User: The target is a transcriptional regulator family protein from Actinomycetes.

Target sequence: MHLEGRLADRDSWTADRCSVDRALSVIGTRTAMLVLREAAYGAHRFDEFARRVGVTDAVMAARLRQLTDDGLLRREPYREPGQRTRFEYHLTDMGRDVLPALLALMQWGDRYLTGEDGPPLRVTHMDCGAPVTAKVTCARGHEVPSDEISVRRSPRRVTPDATP

Starting minibinder sequence: GELSVDEIVKEIKDKLIAIFISGDPKENEKEVKEFFKEYASPELLKEFFKLAEKIDDLNAKEFEKLSNEFLKKAKEALEKQKANQ

Modelled complex:
């Protein structure tokens, strides 16, 4: 990445409340991201999340509360006939929109952290069967390597143009 | 029906967790009252609601500590109650 224009001198400015920092305030814990993964795999109940993520009940409860308060999950009462009330947790649109970042993390983990055993999971497009990959593309569909990314300060009014 | 002490304690724990997640100390209040009437005691119900009123102000470590302390006391009281039946 190349810091350009007013950002060229990194010491002259502060990255307070940047969008990466804002995202990490919501999903920047191991437990938060693993809850979102398990929700994508079909978990809905507290005991499924606690068991599959492998944390204490207090840690899981705090995370489900936080993700619900932040709007990534919605909490719904559920009662089977003859049973006591239970609660389900479902991804919202906001929560589902984190899934591309999860796939990018999984791809990175598969490449660098699995060693010779290779990826434990196969992730493919249901229609064509091809492997799903996370890529950075510009608005014109170019695959953009990190050394070809320019970073500039946003104009006062943000436009839909991906380049300043 | 018949619940063991461990099963009763688990149901009480699940009710505390639901309150902690919602932030509502009165979460399923009617069902909670009916459960304690059937399987526990008025004394435990009173202490349960004292804890429930604090839960919104607790972090995860505080919730774990206070809930475990209450559940330990509840287990001991329920074991004593069943031994006297």
């Amino acid at each position: 990445m190349h810091l350009e224009g007013r950002l060229a001198d990194r010491d002259s400015w502060t990255a307070d409340r940047c969008s990466v920092d804002r995202a990490l305030s919501v999903i920047g814990t191991r437990t938060a991201m693993l809850v979102l993964r398990e929700a994508a795999y079909g978990a809905h109940r507290f005991d499924e999340f606690a068991r599959r993520v492998g944390v204490t009940d207090a840690v899981m409860a705090a995370r489900l509360r936080q993700l619900t308060d932040d709007g990534l999950l919605r909490r719904e009462p559920y009662r089977e006939p003859g049973q006591r009330t239970r609660f389900e947790y479902h991804l919202t649109d906001m929560g589902r929109d984190v899934l591309p970042a999860l796939l990018a993390l999984m791809q990175w983990g598969d490449r660098y952290l699995t060693g010779e055993d290779g990826p434990p999971l196969r992730v493919t497009h249901m229609d064509c069967g091809a492997p799903v990959t996370a890529k950075v593309t510009c608005a014109r569909g170019h695959e953009v390597p990190s050394d070809e990314i320019s970073v500039r300060r946003s104009p006062r009014r943000v436009t839909p143009d991906a380049t300043p | 029906g018949e619940l063991s002490v461990d099963e009763i304690v688990k149901e009480i724990k699940d009710k505390l967790i639901a309150i902690f997640i919602s932030g509502d100390p009165k979460e399923n209040e009617k069902e909670v009252k009916e459960f304690f009437k059937e399987y526990a005691s008025p004394e435990l119900l009173k202490e349960f609601f004292k804890l429930a009123e604090k839960i919104d102000d607790l972090n995860a470590k505080e919730f774990e500590k206070l809930s475990n302390e209450f559940l330990k006391k509840a287990k001991e009281a329920l074991e004593k109650q069943k031994a006297n039946q």

All structures and binding changes here are computed predictions, not measurements.

The first design is Ile21→Gln/Glu31→Gln. Binder Ile21, in helix 1, rests against target Ala61, Leu64, Arg65 and Tyr89. Binder Glu31, in helix 2, touches target Arg84 and hydrogen-bonds to Thr85. Is this variant predicted to bind worse than the start?

Advisor: Yes, far worse, with no reliable bound arrangement. Burying a polar group and losing a negative charge could each hurt, but this pair cannot separate them.

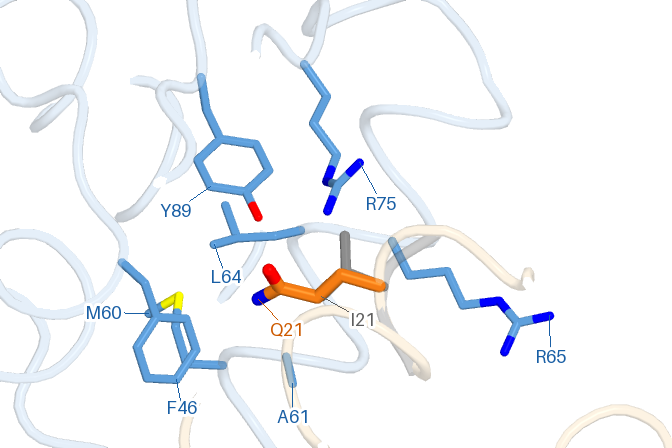
Ile21→Gln overlaid on the earlier pose, with the old side chain gray, the new one orange, and target residues including Ala61, Leu64 and Tyr89 blue. Dashes in these pictures mark polar contacts in a single prediction; the discussion ignores those that don't recur across predictions.

User: Binder Phe20, in helix 1, touches target Ala61 and Ala62 and has a backbone hydrogen bond with Arg65, which the binder's loop residue Gly23 grazes. Does binding get worse or better with Phe20→Leu/Gly23→Pro?

Advisor: Much worse, the prediction says, and the binder's placement becomes uncertain. Proline may distort the loop, or leucine may fit poorly.

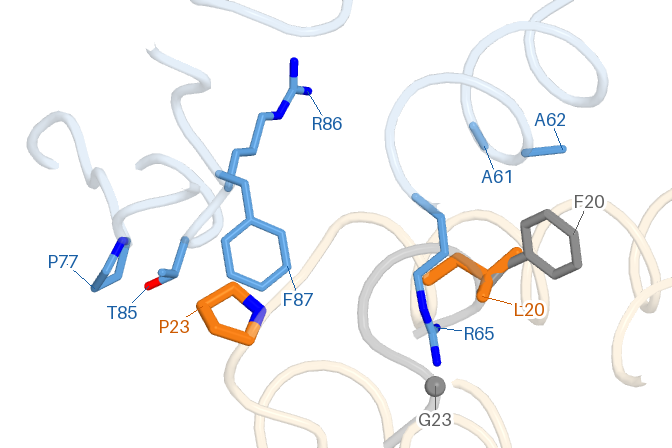
Phe20→Leu/Gly23→Pro with target Ala61, Ala62 and Arg65.

User: Would Ile21→Val alone, in the target pocket around Leu64, be an affinity-maturing change?

Advisor: No, it erodes predicted affinity. Valine still reaches target Ala61, Arg65 and Tyr89 but loses Leu64, suggesting that it is too short to fill the pocket.

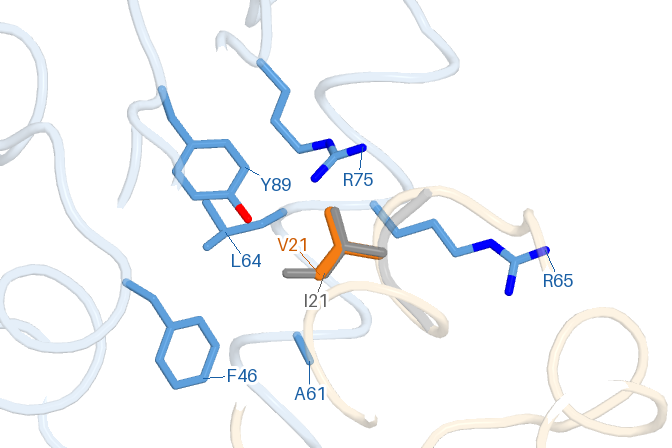
Ile21→Val with target Ala61, Leu64, Arg65 and Tyr89.

User: Evaluate Ile21→Tyr, in the same pocket: better binder, worse binder, or equivalent?

Advisor: A far worse binder as modelled, with no convincing complex. The ring and its hydroxyl are probably too bulky for this space.

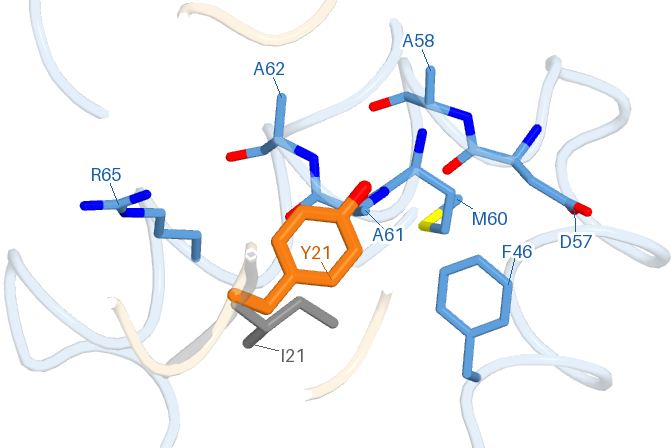
Ile21→Tyr overlaid on the earlier pose, with target Phe46, Ala61 and Arg65.

User: Binder Asn28, in a loop, lies against target Thr85. Is Asn28→Lys tolerated without loss of affinity?

Advisor: No, predicted affinity falls sharply, and the docking is unreliable. A positive charge may be unwelcome beside target Arg84 and Arg86, which flank Thr85.

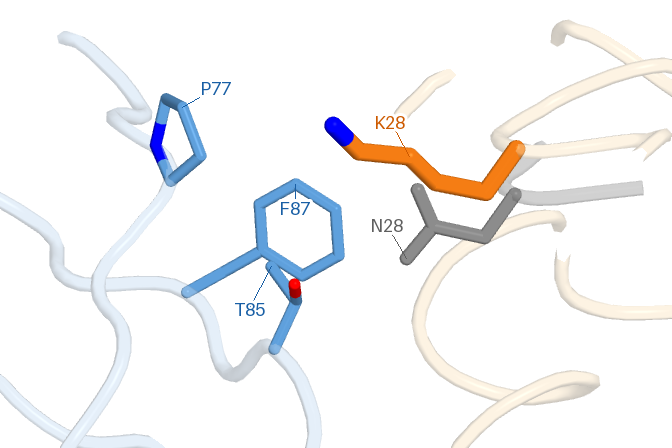
Asn28→Lys with target Pro77, Thr85 and Phe87.

User: Ile21→Thr/Glu31→Arg changes the binder's pocket residue and its hydrogen-bond partner for target Thr85. Is it worse than the incumbent, still the starting design?

Advisor: Yes, it is predicted to be far worse, with no settled placement. Threonine is smaller and more polar than isoleucine, and arginine may repel target Arg84. Either could be responsible.

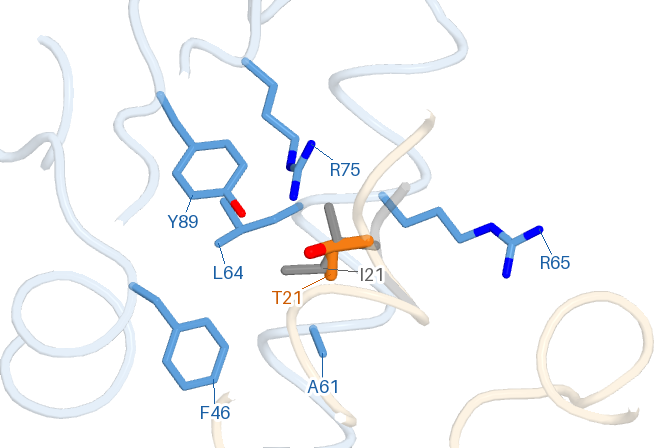
Ile21→Thr overlaid on the earlier pose, with target Ala61, Leu64 and Tyr89.

User: Binder Glu11, in helix 1, forms salt bridges with target Arg84 and Arg86. Does binding get worse or better with Glu11→Lys?

Advisor: Much worse is the expectation, as no dependable complex emerges. Reversing the charge likely turns attraction to those arginines into repulsion.

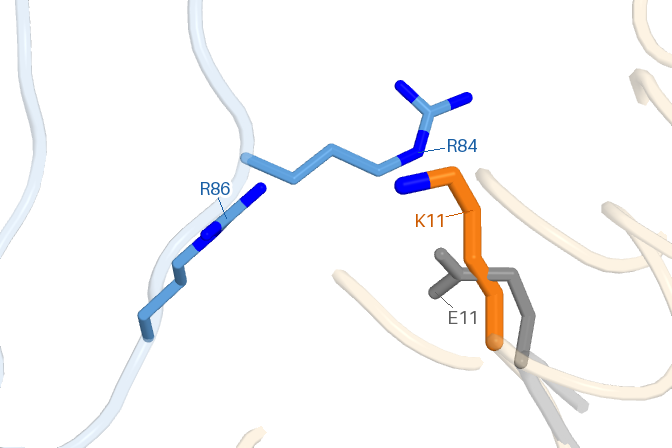
Glu11→Lys with target Arg84 and Arg86.

User: Binder Asp56, in helix 3, forms a salt bridge with target Arg65. Would Asp56→Pro count as affinity-maturing?

Advisor: Yes, it raises predicted affinity and becomes the incumbent. The salt bridge gives way to a hydrogen bond between the Pro56 backbone and target Arg65. Proline restricts backbone motion, so it may hold its carbonyl in a useful orientation.

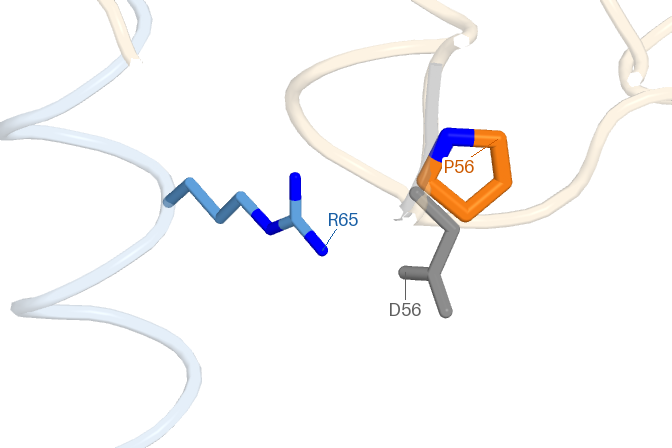
Asp56→Pro with target Arg65.

User: In this incumbent, binder Ile21 also touches target Phe46, alongside its earlier partners. Evaluate Ile21→Glu: better, worse, or equivalent?

Advisor: A far worse predicted binder, lacking a credible bound position. Even with target arginines nearby, burying a carboxylate among hydrophobic groups is probably too costly.

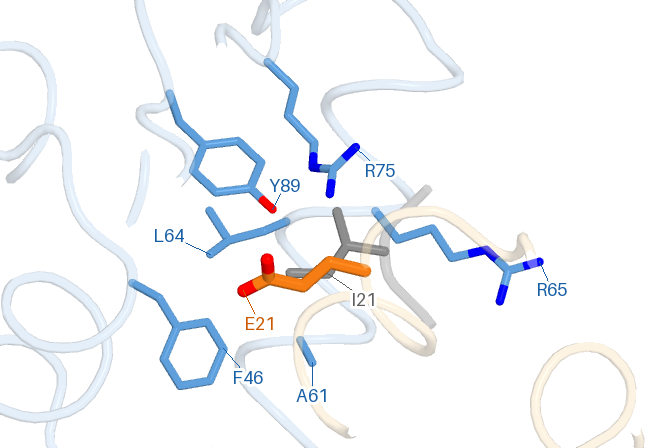
Ile21→Glu with target Phe46, Leu64, Arg65 and Tyr89.

User: Binder Ala18, in helix 1, sits against target Phe87. Is Ala18→Glu tolerated without loss of affinity?

Advisor: Yes, and predicted affinity even improves, so Glu18 joins Pro56 in the incumbent. It keeps the contact with target Phe87 while adding a salt bridge to Arg75 and a hydrogen bond to Tyr89. The longer, acidic side chain apparently reaches polar partners that alanine cannot.

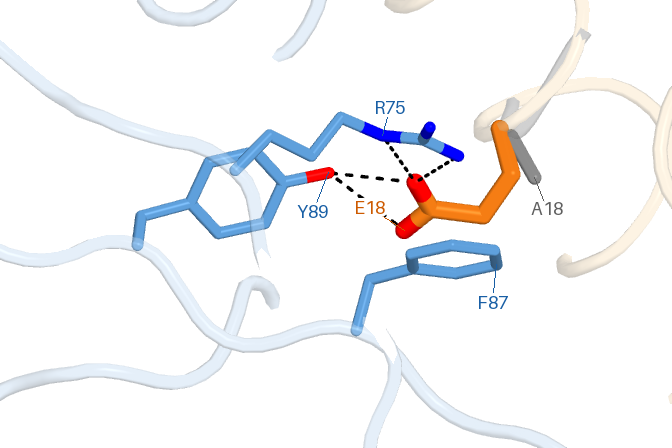
Ala18→Glu with target Arg75, Phe87 and Tyr89.

User: Glu18→Arg replaces that new partner of target Arg75, Phe87 and Tyr89. Is it worse at binding than the incumbent?

Advisor: Yes, far worse in the prediction, with no clear docking. Arginine would put a bulky positive group beside target Arg75, which supports the idea that negative charge matters here.

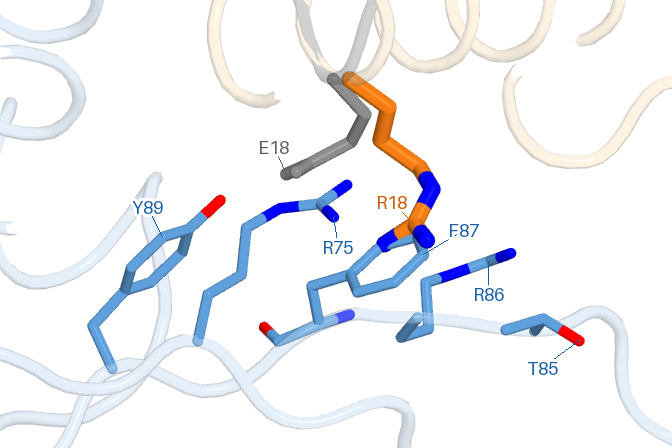
Glu18→Arg overlaid on the earlier pose, with target Arg75, Phe87 and Tyr89.

User: Binder Glu11 still pairs with target Arg84 and Arg86, and binder Asn28 touches target Thr85. Does binding get worse or better with Glu11→Trp/Asn28→Thr?

Advisor: Predicted binding gets much worse, and the complex is poorly defined. Tryptophan cannot form the salt bridges, a plausible cause, though threonine may contribute.

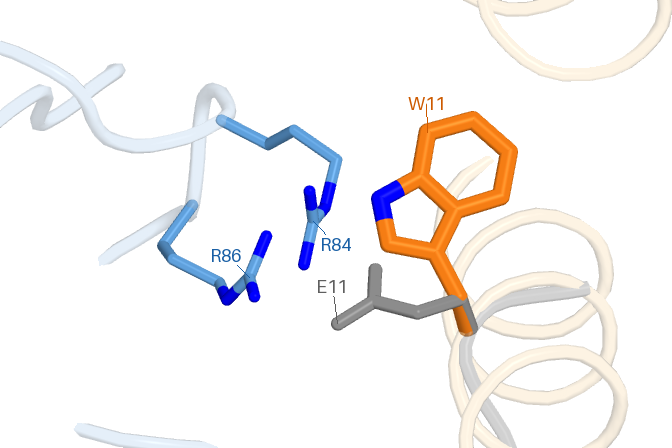
Glu11→Trp overlaid on the earlier pose, with target Arg84 and Arg86.

User: Binder Ile21 fills the pocket, while Glu31 meets target Arg84 and Thr85. Would Ile21→Tyr/Glu31→Asp mature affinity?

Advisor: No, it severely erodes predicted affinity and leaves no trustworthy arrangement. Tyrosine alone has a similar effect in the starting design, so this says little about aspartate.

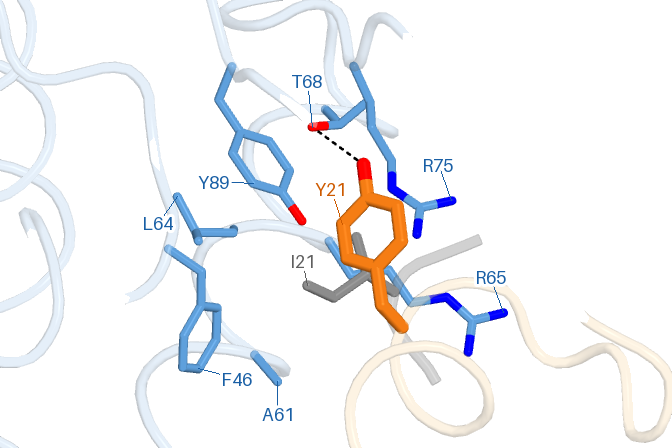
Ile21→Tyr with target Phe46, Leu64, Thr68 and Tyr89.

User: Binder Phe20 covers target Ala61 and Ala62, and binder Leu58, in a loop, only brushes target Arg65. Evaluate Phe20→Asn/Leu58→Phe: better, worse, or equivalent?

Advisor: A far worse binder, as computed. Asn20 keeps the backbone hydrogen bond to target Arg65 but loses the alanines, and Phe58 makes no consistent target contact. Lost hydrophobic packing is a likely cause, although neither mutation is isolated.

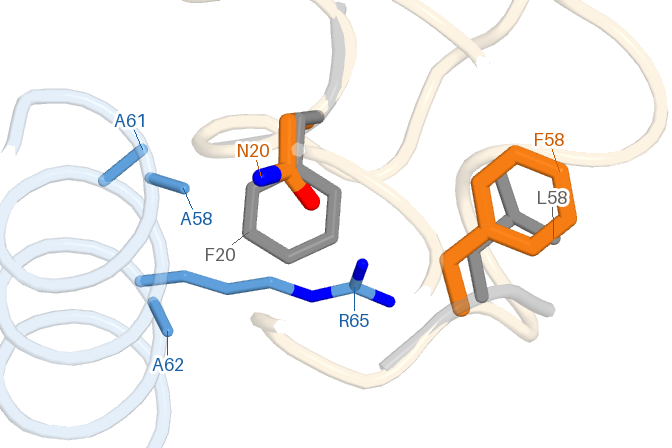
Phe20→Asn/Leu58→Phe with target Ala58, Ala61, Ala62 and Arg65.

User: Binder Lys15, in helix 1, hardly reaches target Arg84, and binder Phe20 lies on those same alanines. Is Lys15→Met/Phe20→Met tolerated without loss of affinity?

Advisor: Yes, and modelled affinity improves, so both enter the incumbent. Met15 lies against target Arg84, and Met20 keeps target Ala61 and Ala62 without the hydrogen bond to Arg65. Elsewhere, binder Asp14 and Glu18 gain salt bridges to target Arg86 and Arg84, respectively. Binder Ala60 now meets target Val59, while binder Asn28 leaves target Thr85. Removing a positive charge near the arginines may help, as may a flexible hydrophobic residue at position 20, but the credit cannot be divided.

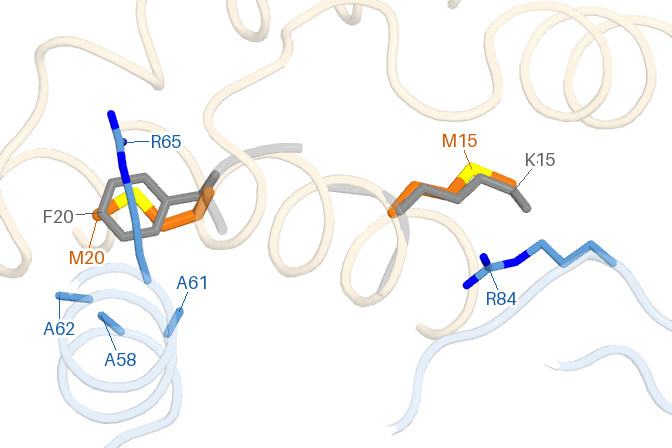
Lys15→Met/Phe20→Met with target Ala61, Ala62, Arg65 and Arg84.

User: Binder Ile55, in helix 3, makes only glancing contact with target Arg65. Is Ile55→Trp worse at binding than the incumbent?

Advisor: Yes, it is expected to be far worse. Tryptophan also just skims target Arg65, but other contacts shift. Binder Met20 loses target Ala62, binder Phe63 loses target Ala58, and binder Pro56 loses its hydrogen bond. A new backbone hydrogen bond from binder Glu18 to target Arg75 does not compensate. The large ring may disturb how the binder's helices pack together.

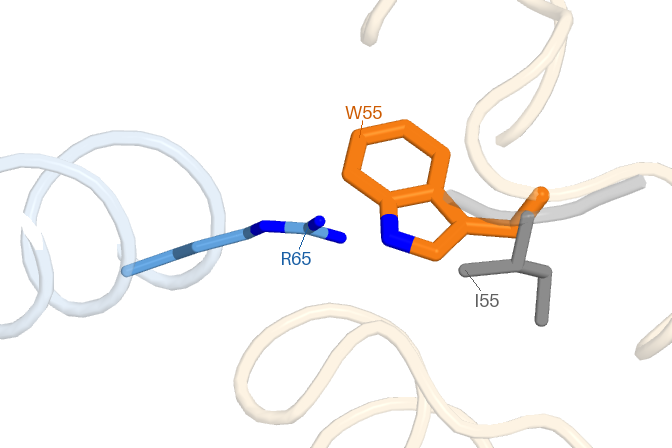
Ile55→Trp with target Arg65.

User: Binder Glu64, in helix 4, rests on target Ala58. Does binding get worse or better with Glu64→Gln?

Advisor: Most likely neither: predicted binding is about the same, and the incumbent keeps Glu64. Glutamine also rests on target Ala58, suggesting that this contact does not need a charge.

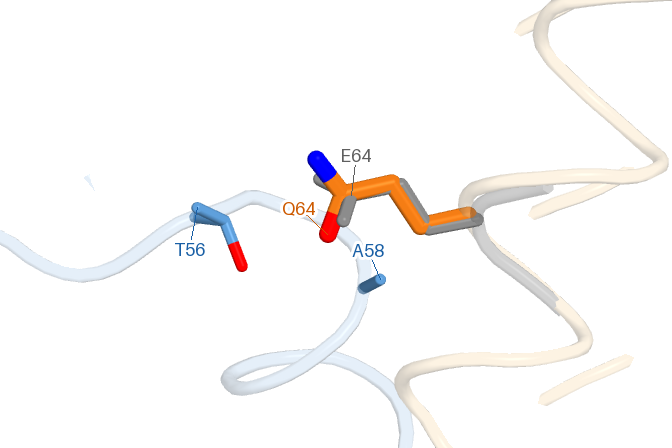
Glu64→Gln with target Thr56 and Ala58.

User: Which design is best overall?

Advisor: The one carrying Lys15→Met/Ala18→Glu/Phe20→Met/Asp56→Pro. It is predicted to bind far better than the start, with a confidently modelled interface.

Final sequence: GELSVDEIVKEIKDMLIEIMISGDPKENEKEVKEFFKEYASPELLKEFFKLAEKIPDLNAKEFEKLSNEFLKKAKEALEKQKANQ

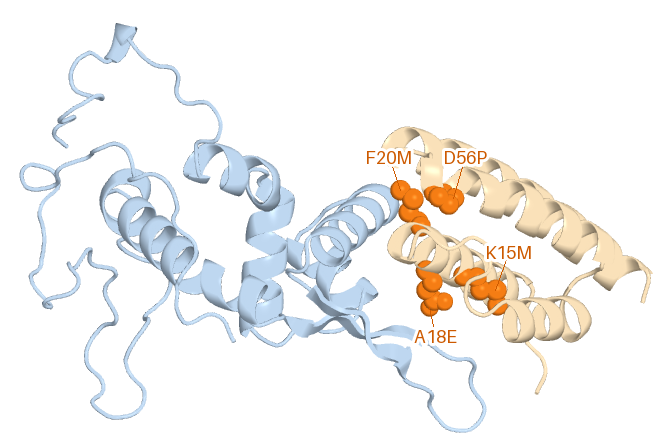
The whole final complex, with the target pale blue, the binder pale orange, and side chains that differ from the start as orange spheres.

User: What does this target want from a binder?

Advisor: The predictions favor a hydrophobic face on helix 1, bordered by acidic residues. Binder Ile21 fits against target Phe46, Ala61, Leu64 and Tyr89, and is preferred to smaller, bulkier or charged replacements. Binder Ile17 adds packing against target Phe46, while position 20 appears to need a hydrophobic side chain, such as methionine, over target Ala61 and Ala62.

The target's arginines favor acidic partners. In the final model, binder Glu11, Asp14 and Glu18 engage the target's Arg84 and Arg86 patch, with binder Met15 alongside. Binder Glu27 pairs with target Arg75, and binder Glu31 pairs with target Arg79 and hydrogen-bonds to Thr85. Positive charge has a place at binder Lys13, opposite target Asp57. Proline is favored at binder position 56, where the backbone meets target Arg65. Binder Ala60, Phe63 and Glu64 cover target Ala58, and glutamine serves about equally at position 64.

The predictions argue against replacing Ile21, placing positive charge at binder positions 11, 18 or 28, and crowding position 55 with a large ring, even though it scarcely contacts the target.